# Substitutions in a minibinder against an Acinetobacter helix-turn-helix protein

The target is a helix-turn-helix domain-containing protein from Acinetobacter.

Target sequence: MLDKKFFNTPLGLKHILAYELYVTHGLYQKDIAKFLGCSNNTVANYVKKLNKYKHLNDFKVLIEAKSDQVKDALIQINNSTNFPIS

Starting binder sequence: NLSPEELAEALYSMVVGLFDLSPKEQIRKAKKLIKLAKRVAPRDGKTALIVAIIANMILQAAEEAEAEEQ

Modelled complex:
């Protein structure tokens, strides 16, 4: 069972951001590590940990909610750049 | 007059600095950082996108934390 409150803590946000940036947006883990202030190995571990939950409905809902939170900002940024949104 | 590399490093530093702030400071600084990302986007779209994603998620989490403390 996923704990929503964990994903609002600094550690939990870094987990969900590592997953979202890697899986949804296709960024290299080395680049993600720079923005989260951690090692490449830490990013890989966060992605691996959350990937275990990828088939759970609660996890799918959480990821969709997080993606929706940034949707308008991503559209605006993407229209100004060559970086595609998946 | 920052170089592209210096601008990206400043944005990395600003983003990393948000995680451990109080919810009230996260809201204030995340909003400013999102505006900055929009200004940077024509020059460095990749960095602007990453910054916008992280700052928006921090902003939303901080707003939820403020609402729960009411």
């Amino acid at each position: 069972m996923l704990d929503k409150k964990f994903f609002n803590t600094p550690l939990g946000l870094k987990h969900i951001l590592a997953y979202e940036l890697y899986v949804t947006h296709g960024l290299y883990q080395k680049d993600i590590a720079k923005f989260l202030g951690c090692s490449n190995n830490t990013v890989a571990n966060y992605v691996k940990k959350l990937n275990k939950y990828k088939h759970l409905n609660d996890f799918k809902v959480l990821i969709e909610a997080k993606s929706d939170q940034v949707k308008d900002a991503l559209i605006q940024i993407n229209n100004s750049t060559n970086f595609p949104i998946s | 007059n920052l170089s592209p590399e210096e601008l990206a490093e400043a944005l990395y530093s600003m983003v990393v600095g948000l995680f451990d702030l109080s919810p009230k400071e996260q809201i204030r600084k995340a909003k400013k950082l999102i505006k900055l990302a929009k200004r940077v986007a024509p020059r460095d779209g990749k960095t602007a996108l990453i910054v916008a994603i992280i700052a928006n998620m921090i902003l939303q989490a901080a707003e939820e934390a403020e609402a729960e403390e009411q």

All structures and effects on binding here are computed estimates, untested by experiment.

## Asp20→Asn, Pro42→Lys, Leu49→Pro and Ile54→Ala

Are these binder substitutions a good or a bad idea? A bad one: predicted binding drops sharply, so the starting binder remains the working design.

In the binder's third helix, Leu49 rests on target Leu74 and Ile77, and Ile54 on target Leu17, Leu21 and Phe35. Binder Asp20 and Pro42 only graze the target. The mutant cannot be placed reliably, plausibly because proline disrupts the helix and alanine leaves a hydrophobic gap.

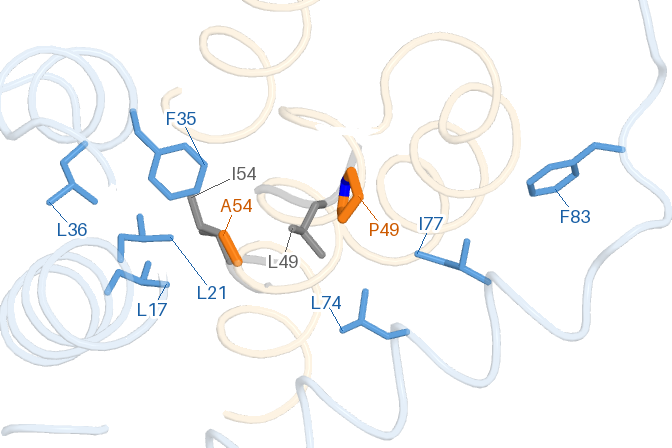
Binder Ile54→Ala and Leu49→Pro, with old side chains gray, new ones orange, and target residues including Leu17, Phe35 and Leu74 blue. Here and below, any dashes link polar atoms that lie close in one sampled model; the description keeps to bonds found in a majority of the models.

## Val16→Phe and Ile50→Tyr

Would this mutant be a stronger or a weaker candidate? Much weaker, the prediction suggests.

Binder Val16, in the first helix, meets target Phe35 and Gly37, while Ile50, in the third, meets target Leu27 and Phe35. With both enlarged, no convincing complex forms. There may be too little room for aromatic rings around target Phe35.

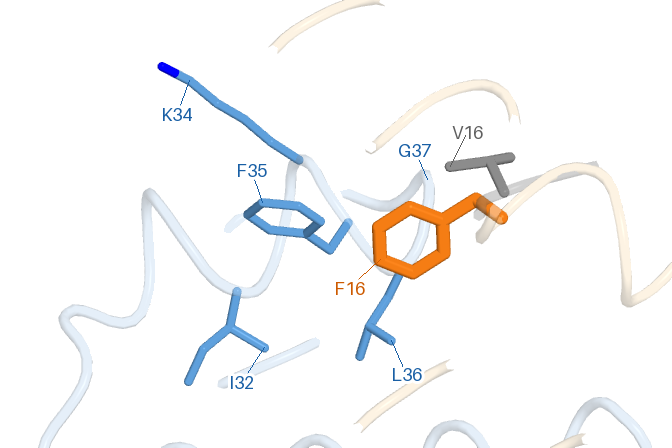
Binder Val16→Phe, overlaid on the working design's pose, near target Phe35 and Gly37.

## Ala37→Phe, Lys38→Met, Ala41→Ile and Lys46→His

What happens to binding with this set? It is predicted to weaken greatly.

In the binder's second helix, Ala37 and Ala41 lie by target Ile77, and Lys38 hydrogen-bonds to target Gln76. Binder Lys46 forms a salt bridge with target Asp31. Methionine and mostly neutral histidine are poor replacements for these lysines, and the added bulk may crowd Ile77. Either could explain the mutant's uncertain placement.

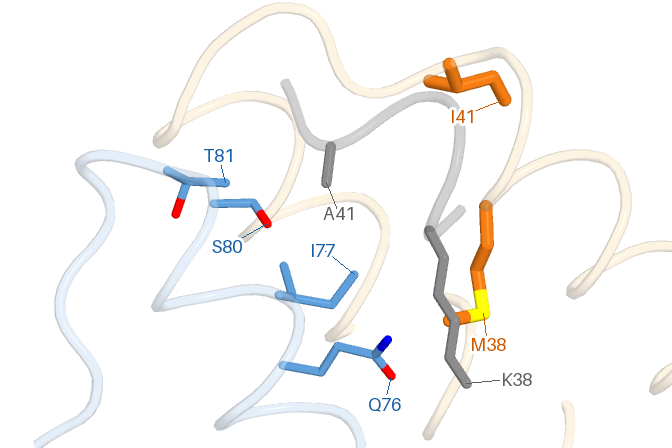
Binder Lys38→Met and Ala41→Ile, overlaid on the working design's pose, near target Gln76 and Ile77.

## Phe19→Gly and Glu64→Asp

Does this pair improve binding? No, it is a large predicted regression.

Binder Phe19, in the first helix, covers target Lys14, Leu17 and Leu36, while Glu64, in the third, hydrogen-bonds to target Asn8. Glycine removes the ring, and aspartate may be too short for the bond. No dependable pose remains.

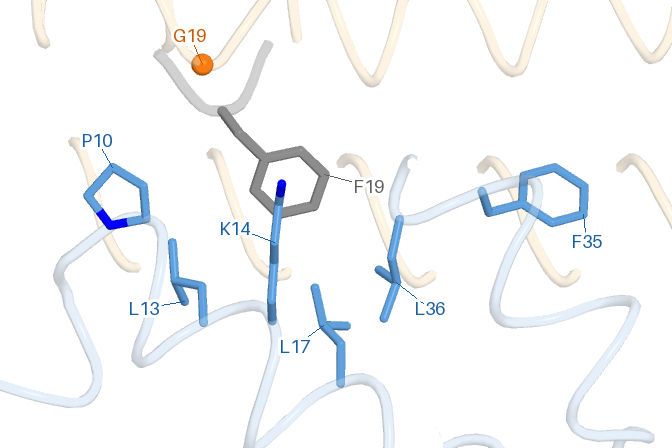
Binder Phe19→Gly, overlaid on the working design's pose, near target Lys14, Leu17 and Leu36.

## Val51→Gly and Met57→Phe

Good idea or bad idea for binding? Bad; modeled affinity falls.

In the binder's third helix, Gly51 only brushes target Phe35, where valine sat snugly. Binder Phe57 keeps methionine's contacts with target Leu17, Lys66 and Val70 but trades Ile16 for charged Glu20. A rigid ring may fit this patch less well than a flexible chain, though contacts also shift elsewhere.

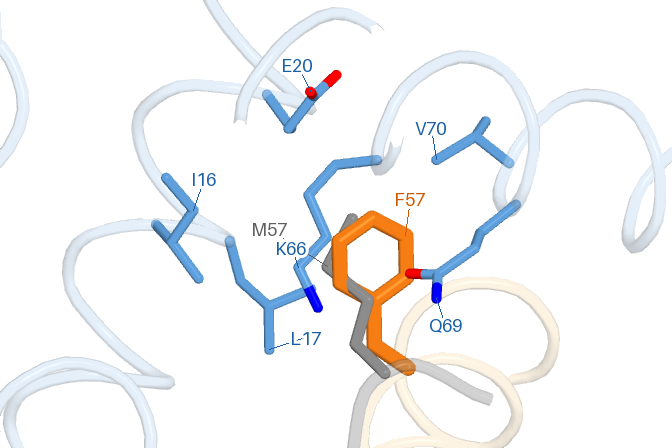
Binder Met57→Phe among target Ile16, Leu17, Glu20 and Val70.

## Lys29→Gly, Leu49→Lys, Ala52→Met and Asn56→Gln

Is this a stronger or a weaker candidate? Neither; predicted binding is about equal, and the working design stays unchanged.

Binder Lys49 keeps target Leu74 and exchanges Ile77 for His25. Binder Met52 extends beyond target Ile77 to Ala73 and Leu74, Gln56 settles on target Ala73, and position 29 stays off the interface. This stretch of the third helix seems to tolerate longer side chains, although added contacts bring no net gain.

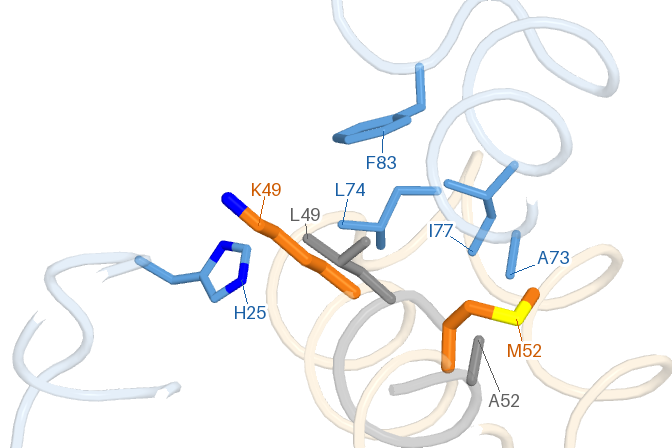
Binder Leu49→Lys and Ala52→Met near target His25, Ala73, Leu74 and Ile77.

## Leu49→Ile and Met57→Asp

What happens if we take these two? Computed binding gets far weaker.

No reliable complex emerges. Binder Met57 lies against target Ile16, Leu17 and Val70, where burying aspartate's charge should be costly despite nearby target Lys66. Isoleucine at binder position 49 looks milder but may contribute.

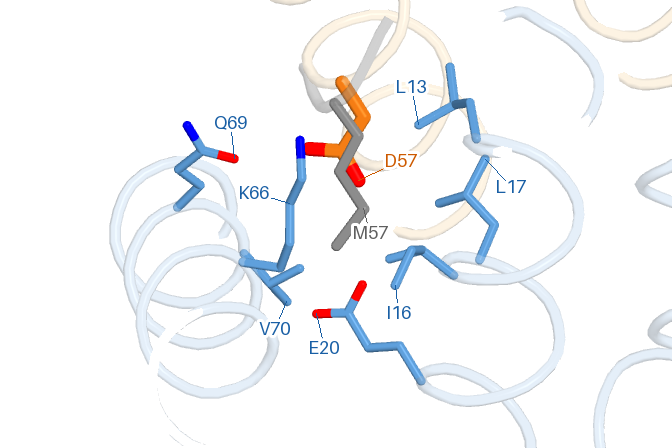
Binder Met57→Asp among target Ile16, Leu17, Lys66 and Val70.

## Ala48→Met and Ala61→Gly

Is this mutant an improvement? No, predicted binding is much worse.

In the binder's third helix, Ala48 touches target Ile77, and Ala61 touches target Asn8 and Leu13. The mutant has no well-defined placement. Methionine may crowd the first site, while glycine removes a packing methyl group and may loosen the helix.

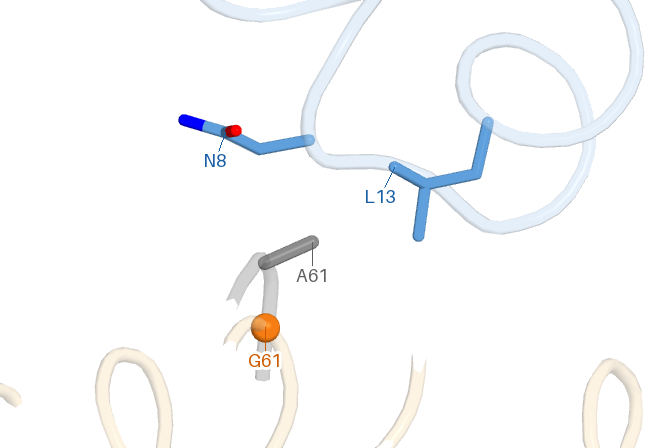
Binder Ala61→Gly beside target Asn8 and Leu13.

## Ile53→Leu and Met57→Ile

Are these hydrophobic swaps a good or a bad idea? Bad; expected affinity drops steeply.

Binder position 53 keeps target Leu21 and gains Val70 but loses His25 and Leu74. Position 57 loses target Ile16 and Lys66, and binder Lys38's hydrogen bond to target Gln76 disappears. Shape appears to matter here as well as hydrophobicity.

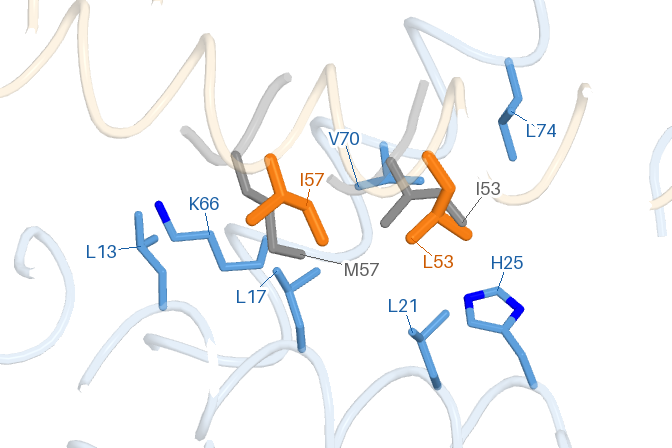
Binder Met57→Ile and Ile53→Leu near target Leu17, Leu21, His25 and Val70.

## Phe19→Leu and Ile53→Ser

Would this pair make a stronger or a weaker binder? Far weaker, by prediction, so the starting sequence is still the working design.

Leucine offers less surface to target Lys14, Leu17 and Leu36, and small, polar serine is ill suited to isoleucine's place against target Leu21, His25 and Leu74. Lost packing probably explains why no credible pose appears.

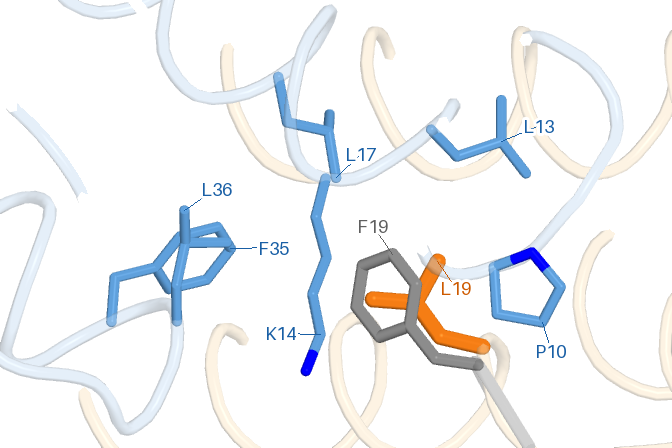
Binder Phe19→Leu near target Lys14, Leu17 and Leu36.

## Tyr12→Arg, Val51→Gly, Ile54→Val and Asn56→Ser

What do these substitutions do to binding? It is predicted to improve greatly, and this mutant becomes the working design.

Binder Arg12, in the first helix, keeps tyrosine's contacts with target Lys34 and Phe35. In the third, Gly51 withdraws from target Phe35, Val54 retains only target Leu17, and Ser56 rests on target Val70, which asparagine only skimmed. Binder Val15 now reaches target Phe35, and Lys46 lies against target Leu27 and Asp31.

Smaller side chains may let the helices seat better, but no single substitution can take the credit. Val51→Gly also appears in an earlier, poorer mutant, so its partners seem to matter.

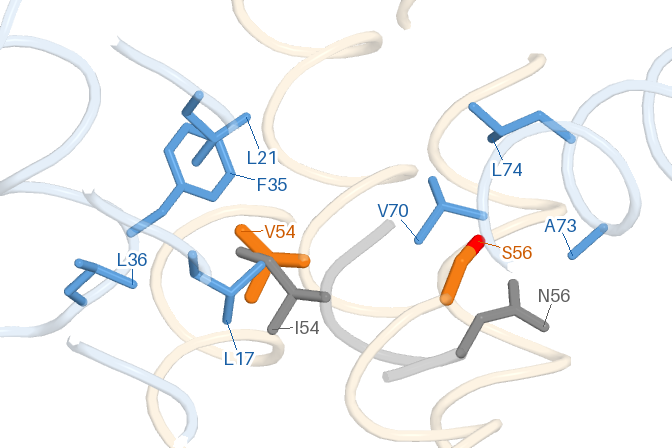
Binder Ile54→Val and Asn56→Ser near target Leu17, Leu21, Phe35 and Val70.

## Lys38→His, Ala48→Tyr, Leu49→Phe and Ile50→Met

Does this set improve on the new working design? No, modeled binding regresses badly.

Binder His38 keeps a contact with target Ile77, and Tyr48 gains one. Binder Phe49 trades target Phe83 for His25 and Leu74, while Met50 loses target Leu21. These contacts do not explain so large a drop, though added bulk may strain the fit.

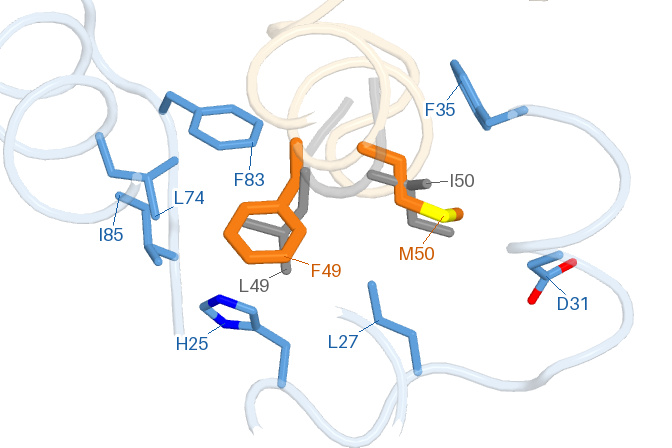
Binder Ile50→Met and Leu49→Phe near target His25, Leu27, Phe35 and Leu74.

## Leu11→Lys, Lys46→Arg, Ala52→Ser and Gln60→Arg

Is this combination a good or a bad idea? Bad; predicted binding declines.

Binder Arg46 stays on target Leu27 but loses the salt bridge to Asp31, a plausible cause. Binder Lys11 gives up a faint touch on target Phe35, Ser52 gains target Ile77, and Arg60 stays on target Gln69. Keeping a charge does not guarantee keeping its pairing.

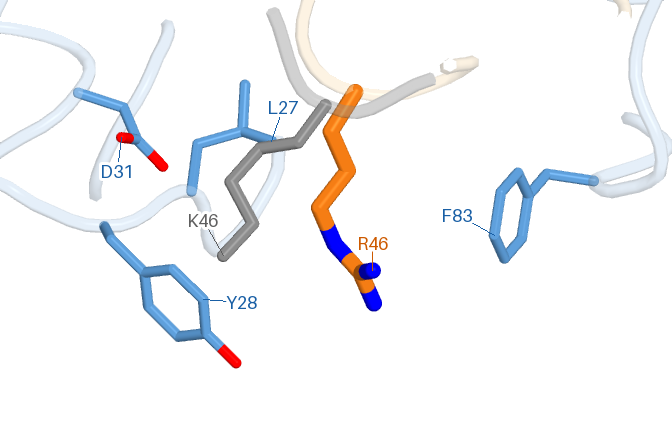
Binder Lys46→Arg near target Leu27 and Asp31.

## Thr47→Asn, Ile53→Gln, Met57→Arg and Glu64→Lys

Stronger candidate or weaker? Much weaker in the prediction, with no trustworthy pose.

Binder Thr47 touches target Phe35, while Ile53 and Met57 cover a largely nonpolar strip including target Leu17, Leu21 and Val70. Glutamine and arginine would probably shed water there without enough polar partners. Binder Glu64 makes only light contact in this working design.

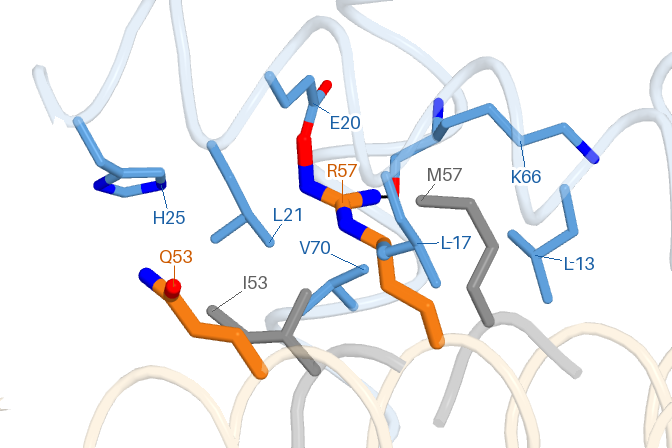
Binder Met57→Arg and Ile53→Gln near target Leu17, Leu21, His25 and Val70.

## Leu49→Lys and Gln60→Asn

What happens to binding with this pair? Predicted affinity improves, and both substitutions join the working design.

Binder position 49 moves from target Leu27 and Phe83 to His25 and Leu74, hydrogen-bonding to His25. Lysine suits such a site by combining a nonpolar stem with a polar tip. Binder Asn60 keeps its contact with target Gln69 and adds a hydrogen bond to that backbone, while Glu64 bonds to target Asn8 again. Leu49→Lys also appears in an earlier neutral mutant, so it may not suffice alone.

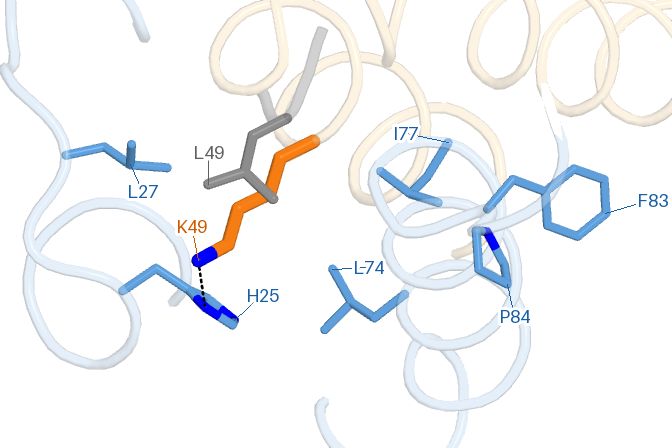
Binder Leu49→Lys near target His25, Leu27 and Leu74.

## Arg12→Tyr and Leu21→Ala

Is this an improvement? No, it is a predicted regression.

Binder Tyr12 touches target Lys34 and Phe35 just as arginine does, and binder position 21, in a loop, has no lasting target contact either way. Binder Leu11 gains target Phe35, while Lys46 loses packing against target Asp31. The contacts leave the cause unclear.

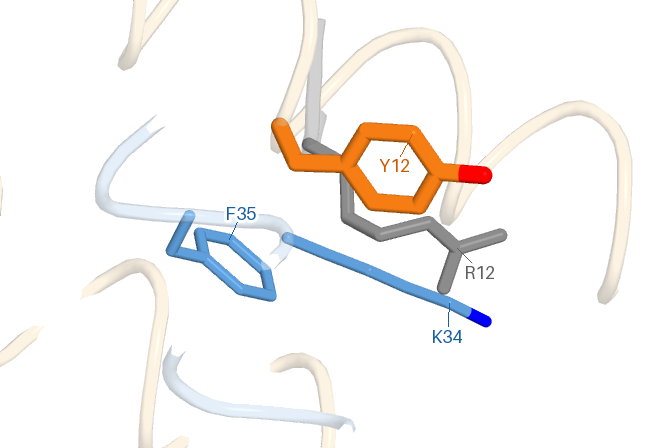
Binder Arg12→Tyr beside target Lys34 and Phe35.

## Leu11→Val, Arg12→Asn, Ala48→Gln and Glu64→Lys

Good idea or bad? Bad; computed binding falls a long way.

The binder shifts position. Its Asn12 bonds to target Lys14, leaving target Lys34 and Phe35 to binder Leu7, Ala8 and Val11, while Val15 and Val16 come off Phe35. Binder Gln48 loses target Ile77, and Lys64 loses glutamate's hydrogen bonds to target Asn8 and Gln69. The new contacts apparently cannot compensate.

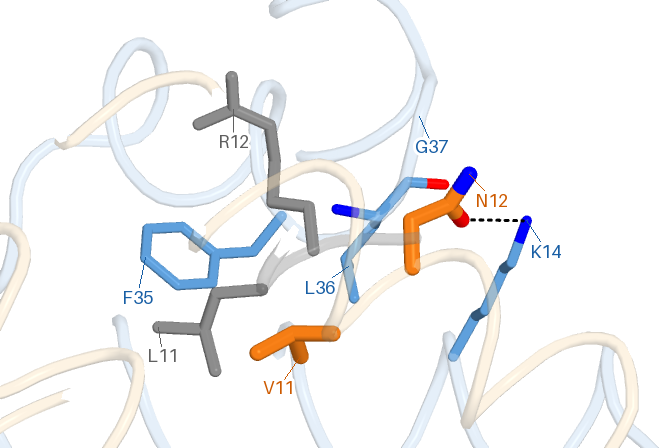
Binder Arg12→Asn and Leu11→Val, with the old binder overlaid on the new pose, near target Lys14 and Phe35.

## Ile50→Trp and Asn60→His

Would this mutant bind more strongly or more weakly? Far more weakly, the prediction says.

Binder His60 preserves the bond to target Gln69's backbone, which points suspicion at Trp50. It gains target His25 but loses Asp31, and binder Arg12, Val15 and Lys46 lose target Lys34, Phe35 and Leu27, respectively. The large ring may wedge this region apart.

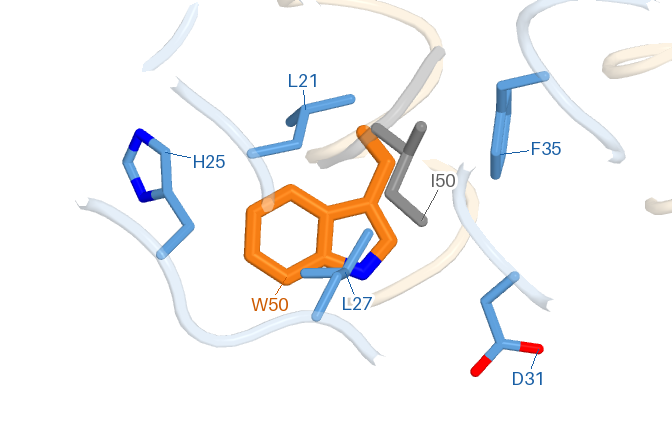
Binder Ile50→Trp among target Leu21, His25, Leu27, Asp31 and Phe35.

## The resulting design and the target's preferences

The best design carries Tyr12→Arg, Leu49→Lys, Val51→Gly, Ile54→Val, Asn56→Ser and Gln60→Asn, and is predicted to bind far better than the start.

Final binder sequence: NLSPEELAEALRSMVVGLFDLSPKEQIRKAKKLIKLAKRVAPRDGKTAKIGAIVASMILNAAEEAEAEEQ

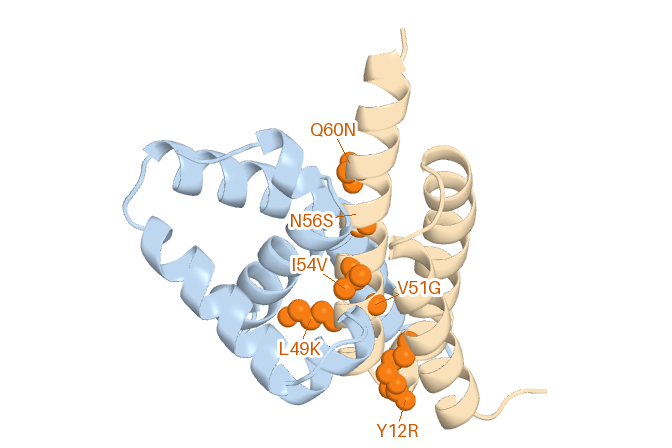
The final complex, with the target pale blue, the binder pale orange and side chains that differ from the start as orange spheres.

Because substitutions always come in groups, preferences at single positions are inferences. The predictions favor a closely fitted hydrophobic center. Binder Ile50, Ile53 and Met57 cover target Leu17, Leu21, Phe35, Val70 and Leu74. From the first helix, Arg12, Val15 and Val16 meet target Phe35, and aromatic Phe19 covers target Leu17 and Leu36. Small residues are favored around this center, namely binder Ala48, Gly51, Val54, Ser56 and Ala61.

At the rim, the predictions favor polar side chains of the proper reach. Binder Lys38, Lys46 and Lys49 pair with target Gln76, Asp31 and His25, respectively. Binder Ser56 and Asn60 bond to target Gln69's backbone, and Glu64 to target Asn8 and Gln69.

They disfavor mutants with aromatic bulk at binder positions 16 or 50, a smaller residue at 19, larger ones at 48, polar or reshaped side chains at 53 and 57, proline in the third helix, or replacements for Lys46 and Glu64.